# Nanobody variants against a DUF995 domain-containing protein

The target is a DUF995 domain-containing protein from Alphaproteobacteria.

Target sequence: MQVADAPLTAQEFEAYATGKTLSYAQGGVVWGAEQYLPGRRVIWAFTEDDCQYGHWFEDQGNICFLYEDQDQPQCWRFFRETTGLRAIFMGADGGTSLSEVGQSETPLNCPGPDVGV

Starting nanobody, numbered sequentially rather than by an antibody scheme: EVQLVESGGGVVQPGGSLRLSCAASGFTMSRPFMYWYRQAAGIERELIASILTRNLTLYVDSVKGRFTISRDNSENTMYLQMNSLRAEDTGLYYCAASSSSTVRTPMLYWGQGTLVTVSS

The two are predicted to dock like this:
Amino acid sequence: MQVADAPLTAQEFEAYATGKTLSYAQGGVVWGAEQYLPGRRVIWAFTEDDCQYGHWFEDQGNICFLYEDQDQPQCWRFFRETTGLRAIFMGADGGTSLSEVGQSETPLNCPGPDVGV
Amino acid sequence: EVQLVESGGGVVQPGGSLRLSCAASGFTMSRPFMYWYRQAAGIERELIASILTRNLTLYVDSVKGRFTISRDNSENTMYLQMNSLRAEDTGLYYCAASSSSTVRTPMLYWGQGTLVTVSS
Repeated sequence: MQVADAPLTAQEFEAYATGKTLSYAQGGVVWGAEQYLPGRRVIWAFTEDDCQYGHWFEDQGNICFLYEDQDQPQCWRFFRETTGLRAIFMGADGGTSLSEVGQSETPLNCPGPDVGV
Repeated sequence: EVQLVESGGGVVQPGGSLRLSCAASGFTMSRPFMYWYRQAAGIERELIASILTRNLTLYVDSVKGRFTISRDNSENTMYLQMNSLRAEDTGLYYCAASSSSTVRTPMLYWGQGTLVTVSS
């Protein structure tokens, strides 16, 4: 049984996510957290010190993320479920599914751009 | 290598409190995100609390307001303060930590677990 029939539009995703830090897991195993900033900017982290800066955009109904140290976007479809978001990867060897497992309005402790470690 | 050792489990009555500890060692380059999971009999292991920074903590609804995750200033020990314990909190509690080197294949380091029993 499908829980949701259609993925979130860019507008719906933006309204849900902006201003929050969301944590995602696959099969109960947490991958990390993403902070969503105004202007469709994002910060992804696996650890307190390993922050990746980027932005998201809509492409062909997908929500795509491009990070500063990558030259290829990663595209997902997001679905709203009772407990939060579910994301399905739309790339080659797709089928990876992430689920939101926590949210907060508190930002990650990531340094600003061009700041040394 | 990376090691996580839980302690502090035991038998308590409903309404009681326990403080779990997770001693972490072997991390050399970054501060991992750290987590508490629990596993009740016959149920899959579930995430219950996360600490991503000293000020960024996350909880599942069933423990929110009763459990507090924290990390000491040395950042080698994580705690879970459990208050107002209920019978459904009974289970094995696992400490877990993120790997800083895993990009597309996320891996958690796991402790051995510590048993919490809430019964009269």

All structures and binding effects here, however plausible, are computed rather than measured.

## Candidate 1

What happens when the starting binder takes Tyr35 to Leu, Thr53 to Tyr and Pro106 to Thr? The original residues rest against the target's Val30, its Glu48 and Asn109, and its Trp31, respectively.

Prediction: The candidate scores far below the starting design, which remains the baseline. No reliable binding pose emerges, and with three sites altered together, no single replacement can be blamed.

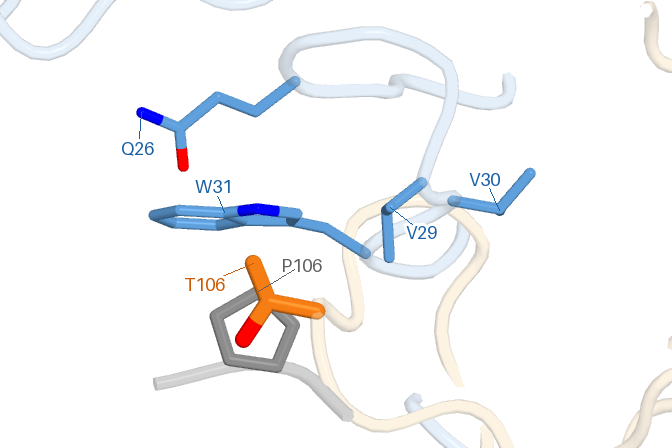
Pro106 to Thr, overlaid on the earlier pose, with the old side chain gray, the new one orange and target residues, including Val30 and Trp31, blue. Dashes in these pictures mark polar contacts in a single prediction; a bond that most other predictions lack is treated as absent in the text.

## Candidate 2

The binder's Leu56, in CDR2, lies against target Thr106 and Leu108. How does Leu56 to Thr fare?

Prediction: It is far inferior by the score, and the binder cannot be placed with confidence. Threonine is shorter, more polar and branched near the backbone, so it probably covers this loop patch less well.

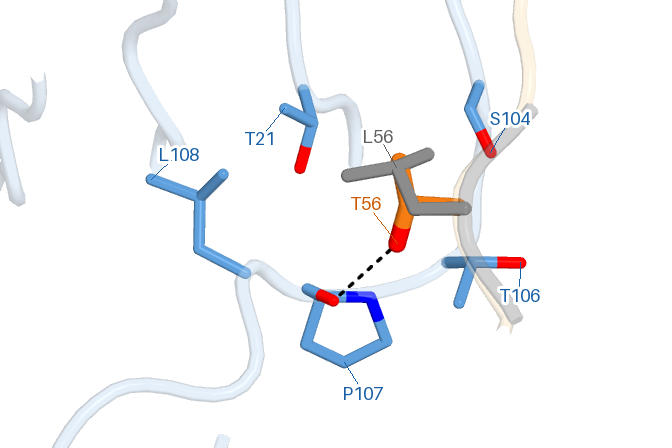
Leu56 to Thr beside target Thr106, Pro107 and Leu108.

## Candidate 3

What follows from Met29 to Ser in CDR1, together with Ser99 to Trp and Val103 to Tyr in CDR3? The methionine only grazes target Asp49, and the other two brush target Phe46.

Prediction: The combination outperforms the baseline in silico and takes its place. Binder Ser29 still grazes target Asp49, while neither new aromatic residue keeps a consistent contact with the target. The contacts do not explain the gain or show which replacement supplies it.

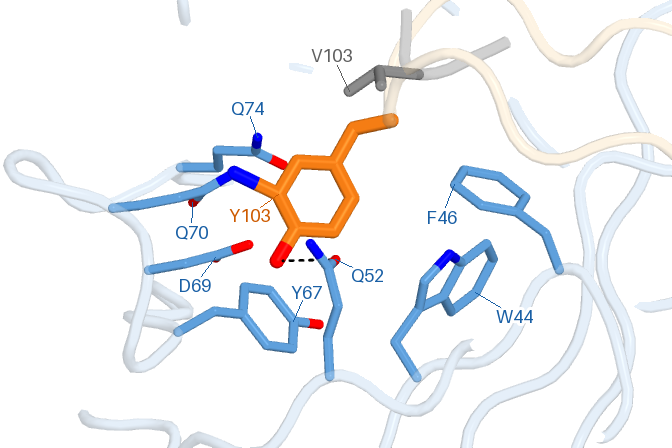
Val103 to Tyr, with target residues including Trp44, Phe46 and Gln74.

## Candidate 4

In CDR2, Thr53 sits against target Glu48 and Asn109. What is the effect of Thr53 to Ser, which removes a methyl group?

Prediction: The replacement is computed to be favorable and is carried forward. Serine touches the same residues only lightly. Space between these polar target loops may be tight, so that a smaller side chain lets the surrounding interface settle.

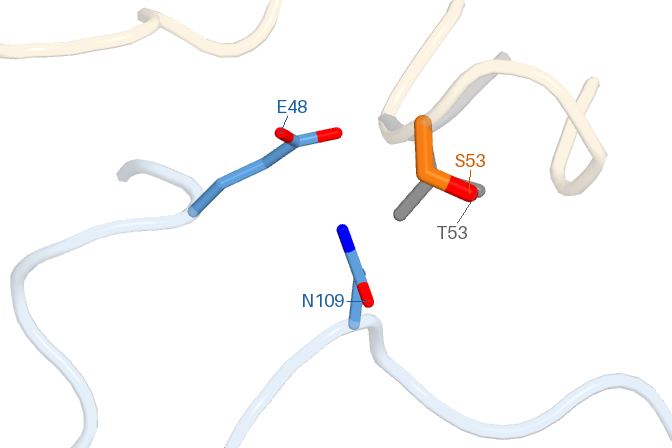
Thr53 to Ser next to target Glu48 and Asn109.

## Candidate 5

How does the binder respond to Leu56 to Ile, an exchange of isomers where leucine meets target Thr106 and Leu108?

Prediction: It underperforms the baseline in silico by a wide margin. Isoleucine keeps both partners, and binder Arg104 gains a contact with target Gln74, so the contacts alone do not account for the drop. Both isoleucine and threonine branch at the beta carbon, which suggests that this site needs leucine's shape and that hydrophobicity is not enough.

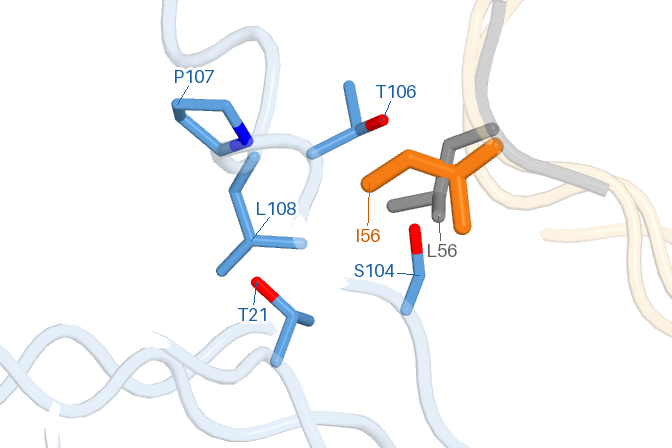
Leu56 to Ile near target Thr106, Pro107 and Leu108.

## Candidate 6

Phe33 in CDR1 lies along target Ala45, Phe46, Thr47 and Glu48. What does Phe33 to Ile do?

Prediction: The change is computed to be strongly unfavorable and yields no dependable model of the complex. A flat ring can spread over this stretch, where a strand turns into a loop, and the smaller, branched isoleucine probably cannot.

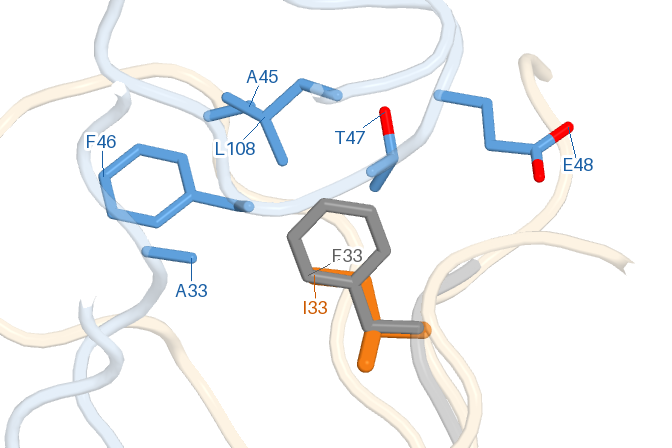
Phe33 to Ile, overlaid on the earlier pose, with target Ala45, Phe46, Thr47 and Glu48.

## Candidate 7

What if the binder combines Arg31 to Asn, Leu52 to Asn and Arg104 to Ile? Arg31 in CDR1 engages target Glu48 through packing, a salt bridge and a backbone-to-backbone hydrogen bond, and its backbone also bonds to target Asp49. Leu52 in CDR2 skims target Ala33, Glu48 and Leu108, while Arg104 in CDR3 skims target Trp31, Phe46 and Gln74.

Prediction: This set scores far below the baseline, and its placement is uncertain. Removing positive charge near an acidic target loop could contribute, but the three effects cannot be separated.

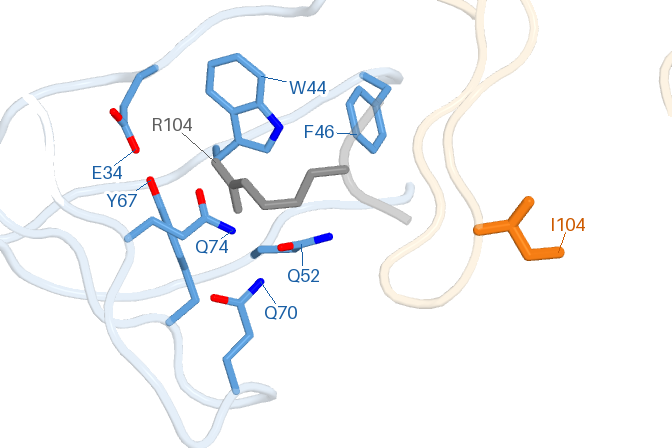
Arg104 to Ile, overlaid on the earlier pose, with target residues including Glu34, Phe46 and Gln74.

## Candidate 8

Tyr35 in CDR1 leans on target Val30. How does Tyr35 to Leu perform on its own?

Prediction: By the score it is greatly inferior, with no trustworthy pose. Leucine is hydrophobic too, but probably lacks the reach and shape that fit tyrosine against this valine. This replacement could have been enough to cause the drop in candidate 1.

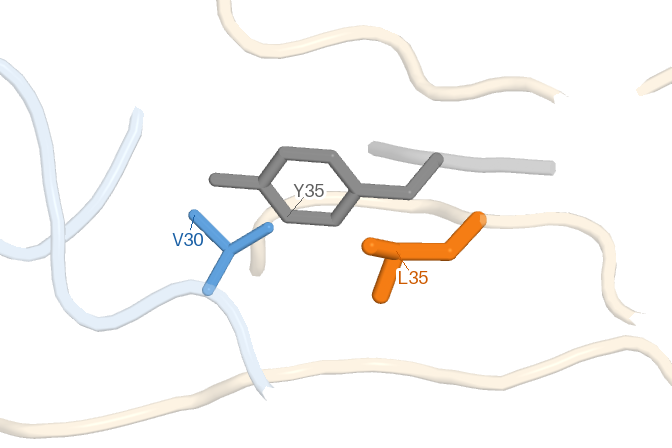
Tyr35 to Leu beside target Val30.

## Candidate 9

Met107 in CDR3 has no lasting contact with the target. What comes of Met107 to Ser?

Prediction: The candidate scores above the baseline and becomes the new one. Serine makes no regular contact either, so direct interactions offer no explanation. A small polar residue might suit the conformation or solvent exposure of the loop.

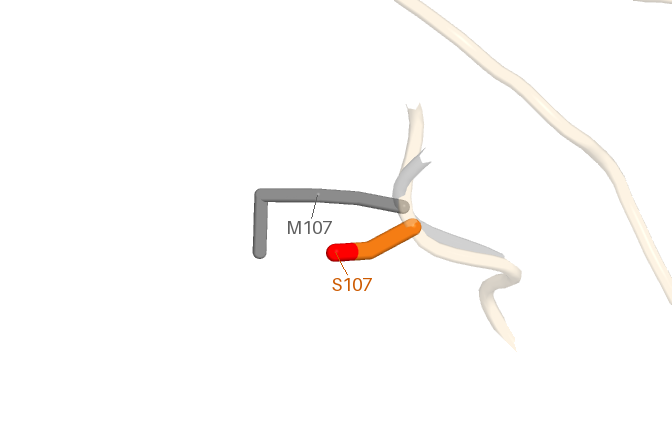
Met107 to Ser, with no target residue close enough to draw.

## Candidate 10

How do Ser30 to Tyr, Leu58 to His and Leu108 to Val, one in each CDR, act together? In the baseline, the binder's Ser30 contacts target Asp49, its Leu58 covers target Gly102, Gln103 and Ser104, and its Leu108 meets target Val29.

Prediction: Together they are computed to be highly unfavorable. The new tyrosine only brushes target Thr47 and Asp49, and the valine retains target Val29. The histidine hydrogen-bonds to the backbone of target Val101 but packs only against Gly102. Binder Phe33 and Tyr37 gain packing with target Gly32 and Gly28, respectively. Thinner coverage of the target strand may matter, though no replacement is isolated.

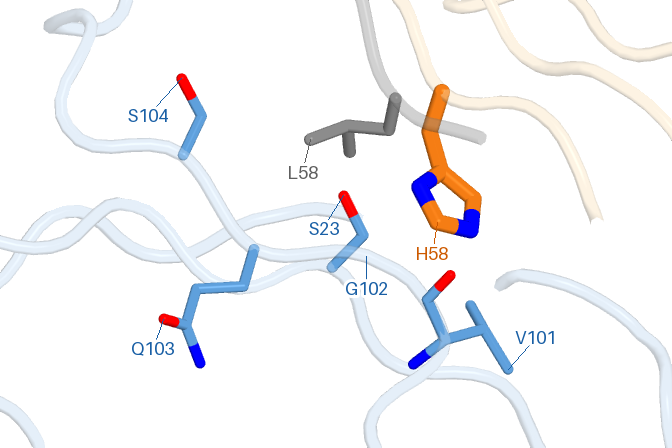
Leu58 to His along target Val101, Gly102, Gln103 and Ser104.

## Candidate 11

The binder's Ser53 is in light contact with target Glu48 and Asn109. Where does Ser53 to Gln rank?

Prediction: It scores far below the baseline. Glutamine presses against both residues and hydrogen-bonds to the backbones of target Thr47, Glu48 and Asn109, while binder Ser30 gains a bond to target Asp50. However, binder Leu56 loses its contact with target Leu108. The longer side chain may wedge CDR2 out of position, consistent with serine's advantage over threonine.

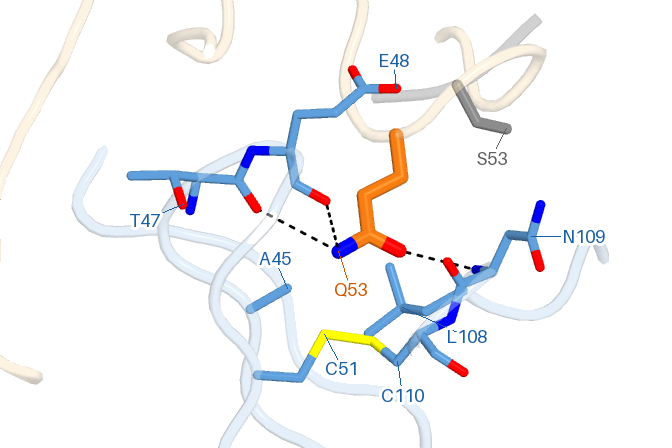
Ser53 to Gln among target residues including Thr47, Glu48 and Asn109.

## Candidate 12

What is the result of Pro32 to Thr in CDR1, where proline just reaches target Thr47?

Prediction: The candidate is inferior to the baseline by the score. Threonine grazes target Phe46 and Thr47, and binder Arg31 adds packing against target Asp49. These contacts do not explain the decline, but proline's rigidity may help hold the neighboring binder residues Arg31 and Phe33 in place.

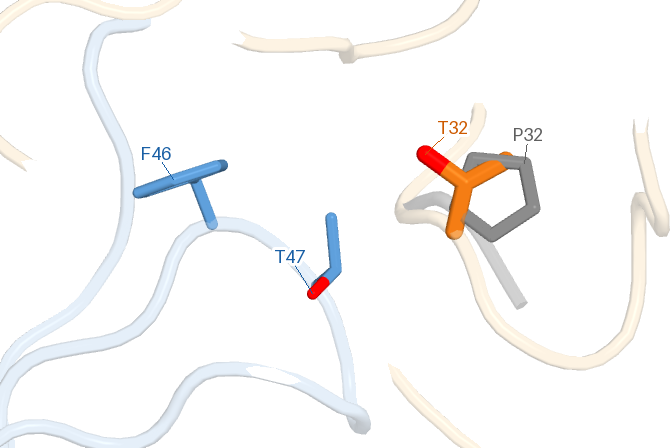
Pro32 to Thr near target Phe46 and Thr47.

## Candidate 13

Leu58 in CDR2 rests on the target strand formed by Gly102, Gln103 and Ser104. How does Leu58 to Tyr compare?

Prediction: It underperforms heavily in silico, leaving the binding arrangement unresolved. The long, rigid aromatic side chain is probably too bulky for a spot where the binder lies close to the strand.

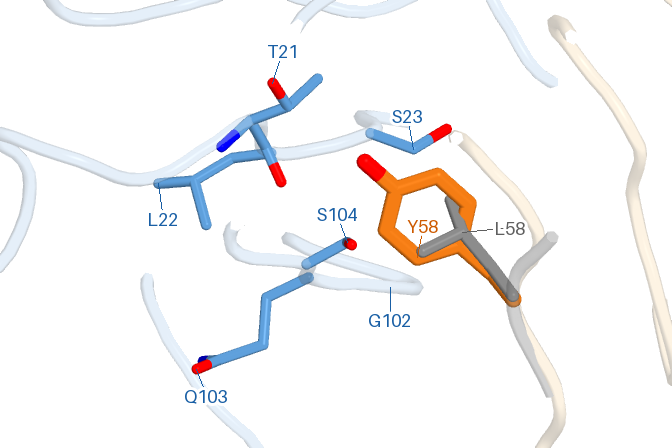
Leu58 to Tyr, overlaid on the earlier pose, with target Gly102, Gln103 and Ser104.

## Candidate 14

In the current baseline, binder Phe33 touches target Leu108 as well as the stretch from Ala45 to Glu48. What happens with Phe33 to Trp?

Prediction: Tryptophan scores far below phenylalanine, and no convincing pose is found. Since isoleucine also fares badly, the site appears to favor an aromatic ring while lacking room for a double one.

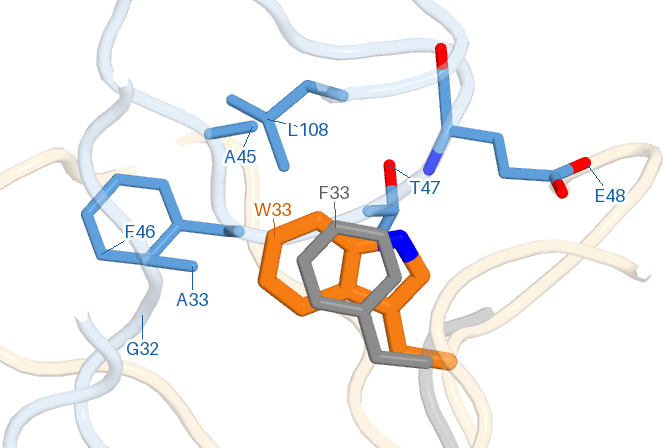
Phe33 to Trp amid target residues including Ala45, Phe46, Glu48 and Leu108.

## Candidate 15

What does Tyr35 to Trp bring to the binder, given that tyrosine sits against target Val30?

Prediction: The computed effect is very unfavorable. Tryptophan still meets target Val30, and binder Leu108 now reaches it too. Yet in the binder's framework, Tyr37 loses its hydrogen bond to that valine's backbone and Leu47 loses its packing there. The larger ring seems to keep its own contact at its neighbors' expense.

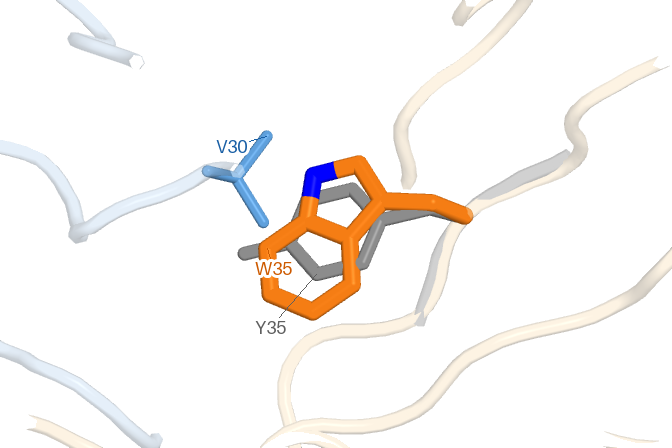
Tyr35 to Trp next to target Val30.

## Candidate 16

Leu52 in CDR2 makes only glancing contact with target Ala33, Glu48 and Leu108. How does Leu52 to His turn out?

Prediction: It is far inferior by the score, and the complex cannot be modelled reliably. A polar, flat ring may fit poorly beside the target's alanine and leucine, or it may disturb CDR2 itself. Light contact does not mean that a position is free to vary.

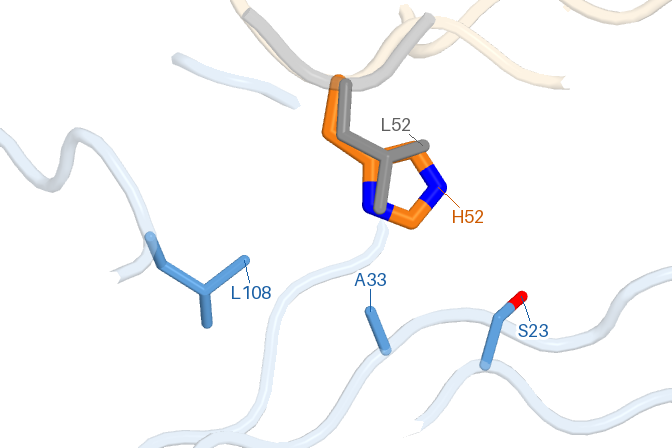
Leu52 to His with target Ser23, Ala33 and Leu108.

## Candidate 17

What about Leu58 to Asn, which puts a polar group of similar size where the binder covers target Gly102, Gln103 and Ser104?

Prediction: This candidate underperforms the baseline in silico, though less severely than the tyrosine variant. Asparagine packs against target Gly102 and hydrogen-bonds to the backbone of Gln103, while binder Leu56 picks up target Ser104. The new bond probably does not repay the loss of leucine's broader nonpolar contact.

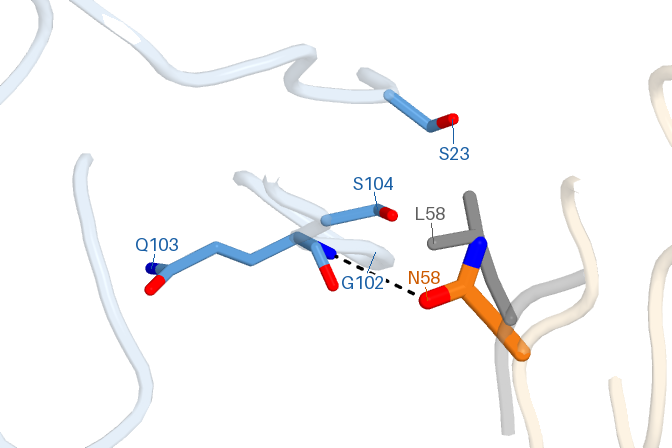
Leu58 to Asn beside target Ser23, Gly102, Gln103 and Ser104.

## Candidate 18

How does the binder fare with Arg31 to Ile, Phe33 to Trp and Leu56 to Trp? The arginine's backbone bonds to target Glu48 and Asp49, the phenylalanine contacts target Ala45 through Glu48 and Leu108, and the leucine meets target Thr106 and Leu108.

Prediction: The trio scores far below the baseline and has no well-defined pose. Phe33 to Trp is very unfavorable alone and could account for this, leaving the effects of the other two unknown.

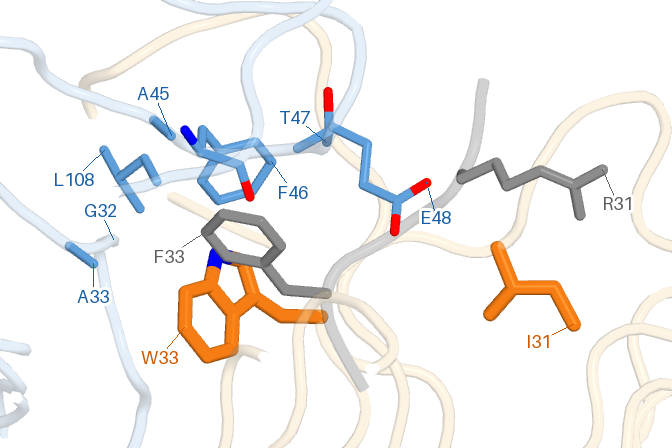
Phe33 to Trp and Arg31 to Ile, with target residues including Phe46, Thr47 and Glu48.

## What does this target want from a binder?

The best design overall is candidate 9, which carries Met29 to Ser, Thr53 to Ser, Ser99 to Trp, Val103 to Tyr and Met107 to Ser. It scores far above the start, and its interface is predicted with confidence.

Its sequence: EVQLVESGGGVVQPGGSLRLSCAASGFTSSRPFMYWYRQAAGIERELIASILSRNLTLYVDSVKGRFTISRDNSENTMYLQMNSLRAEDTGLYYCAASWSSTYRTPSLYWGQGTLVTVSS

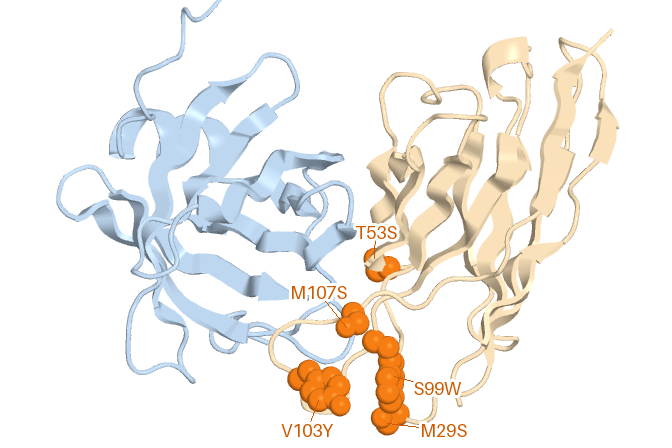
The whole final complex, with the target pale blue, the binder pale orange and side chains that differ from the start as orange spheres.

In the model, the target's Phe46 to Asp49 loop is held by the binder's Phe33 ring, hydrogen bonds from its Arg31 and Ser98, and a salt bridge from its Arg71 to target Glu48. Binder Tyr35, Tyr37 and Leu47 gather around target Val30, flanked by binder Pro106 and Leu108. The binder's Leu56 and Leu58 cover the target segment from Gly102 to Leu108.

On the binder, the predictions favor single aromatic rings at Phe33 and Tyr35, leucines at 52, 56 and 58, proline at 32, and small serines at 53 and 107. They favor Ser29, Trp99 and Tyr103 as a group. They disfavor tryptophan or aliphatic substitutes at 33 and 35, beta branching at 56, bulk at 53, and polar or aromatic substitutes at 52 and 58. Overall, they favor preserving closely fitted packing over adding hydrogen bonds that disturb it.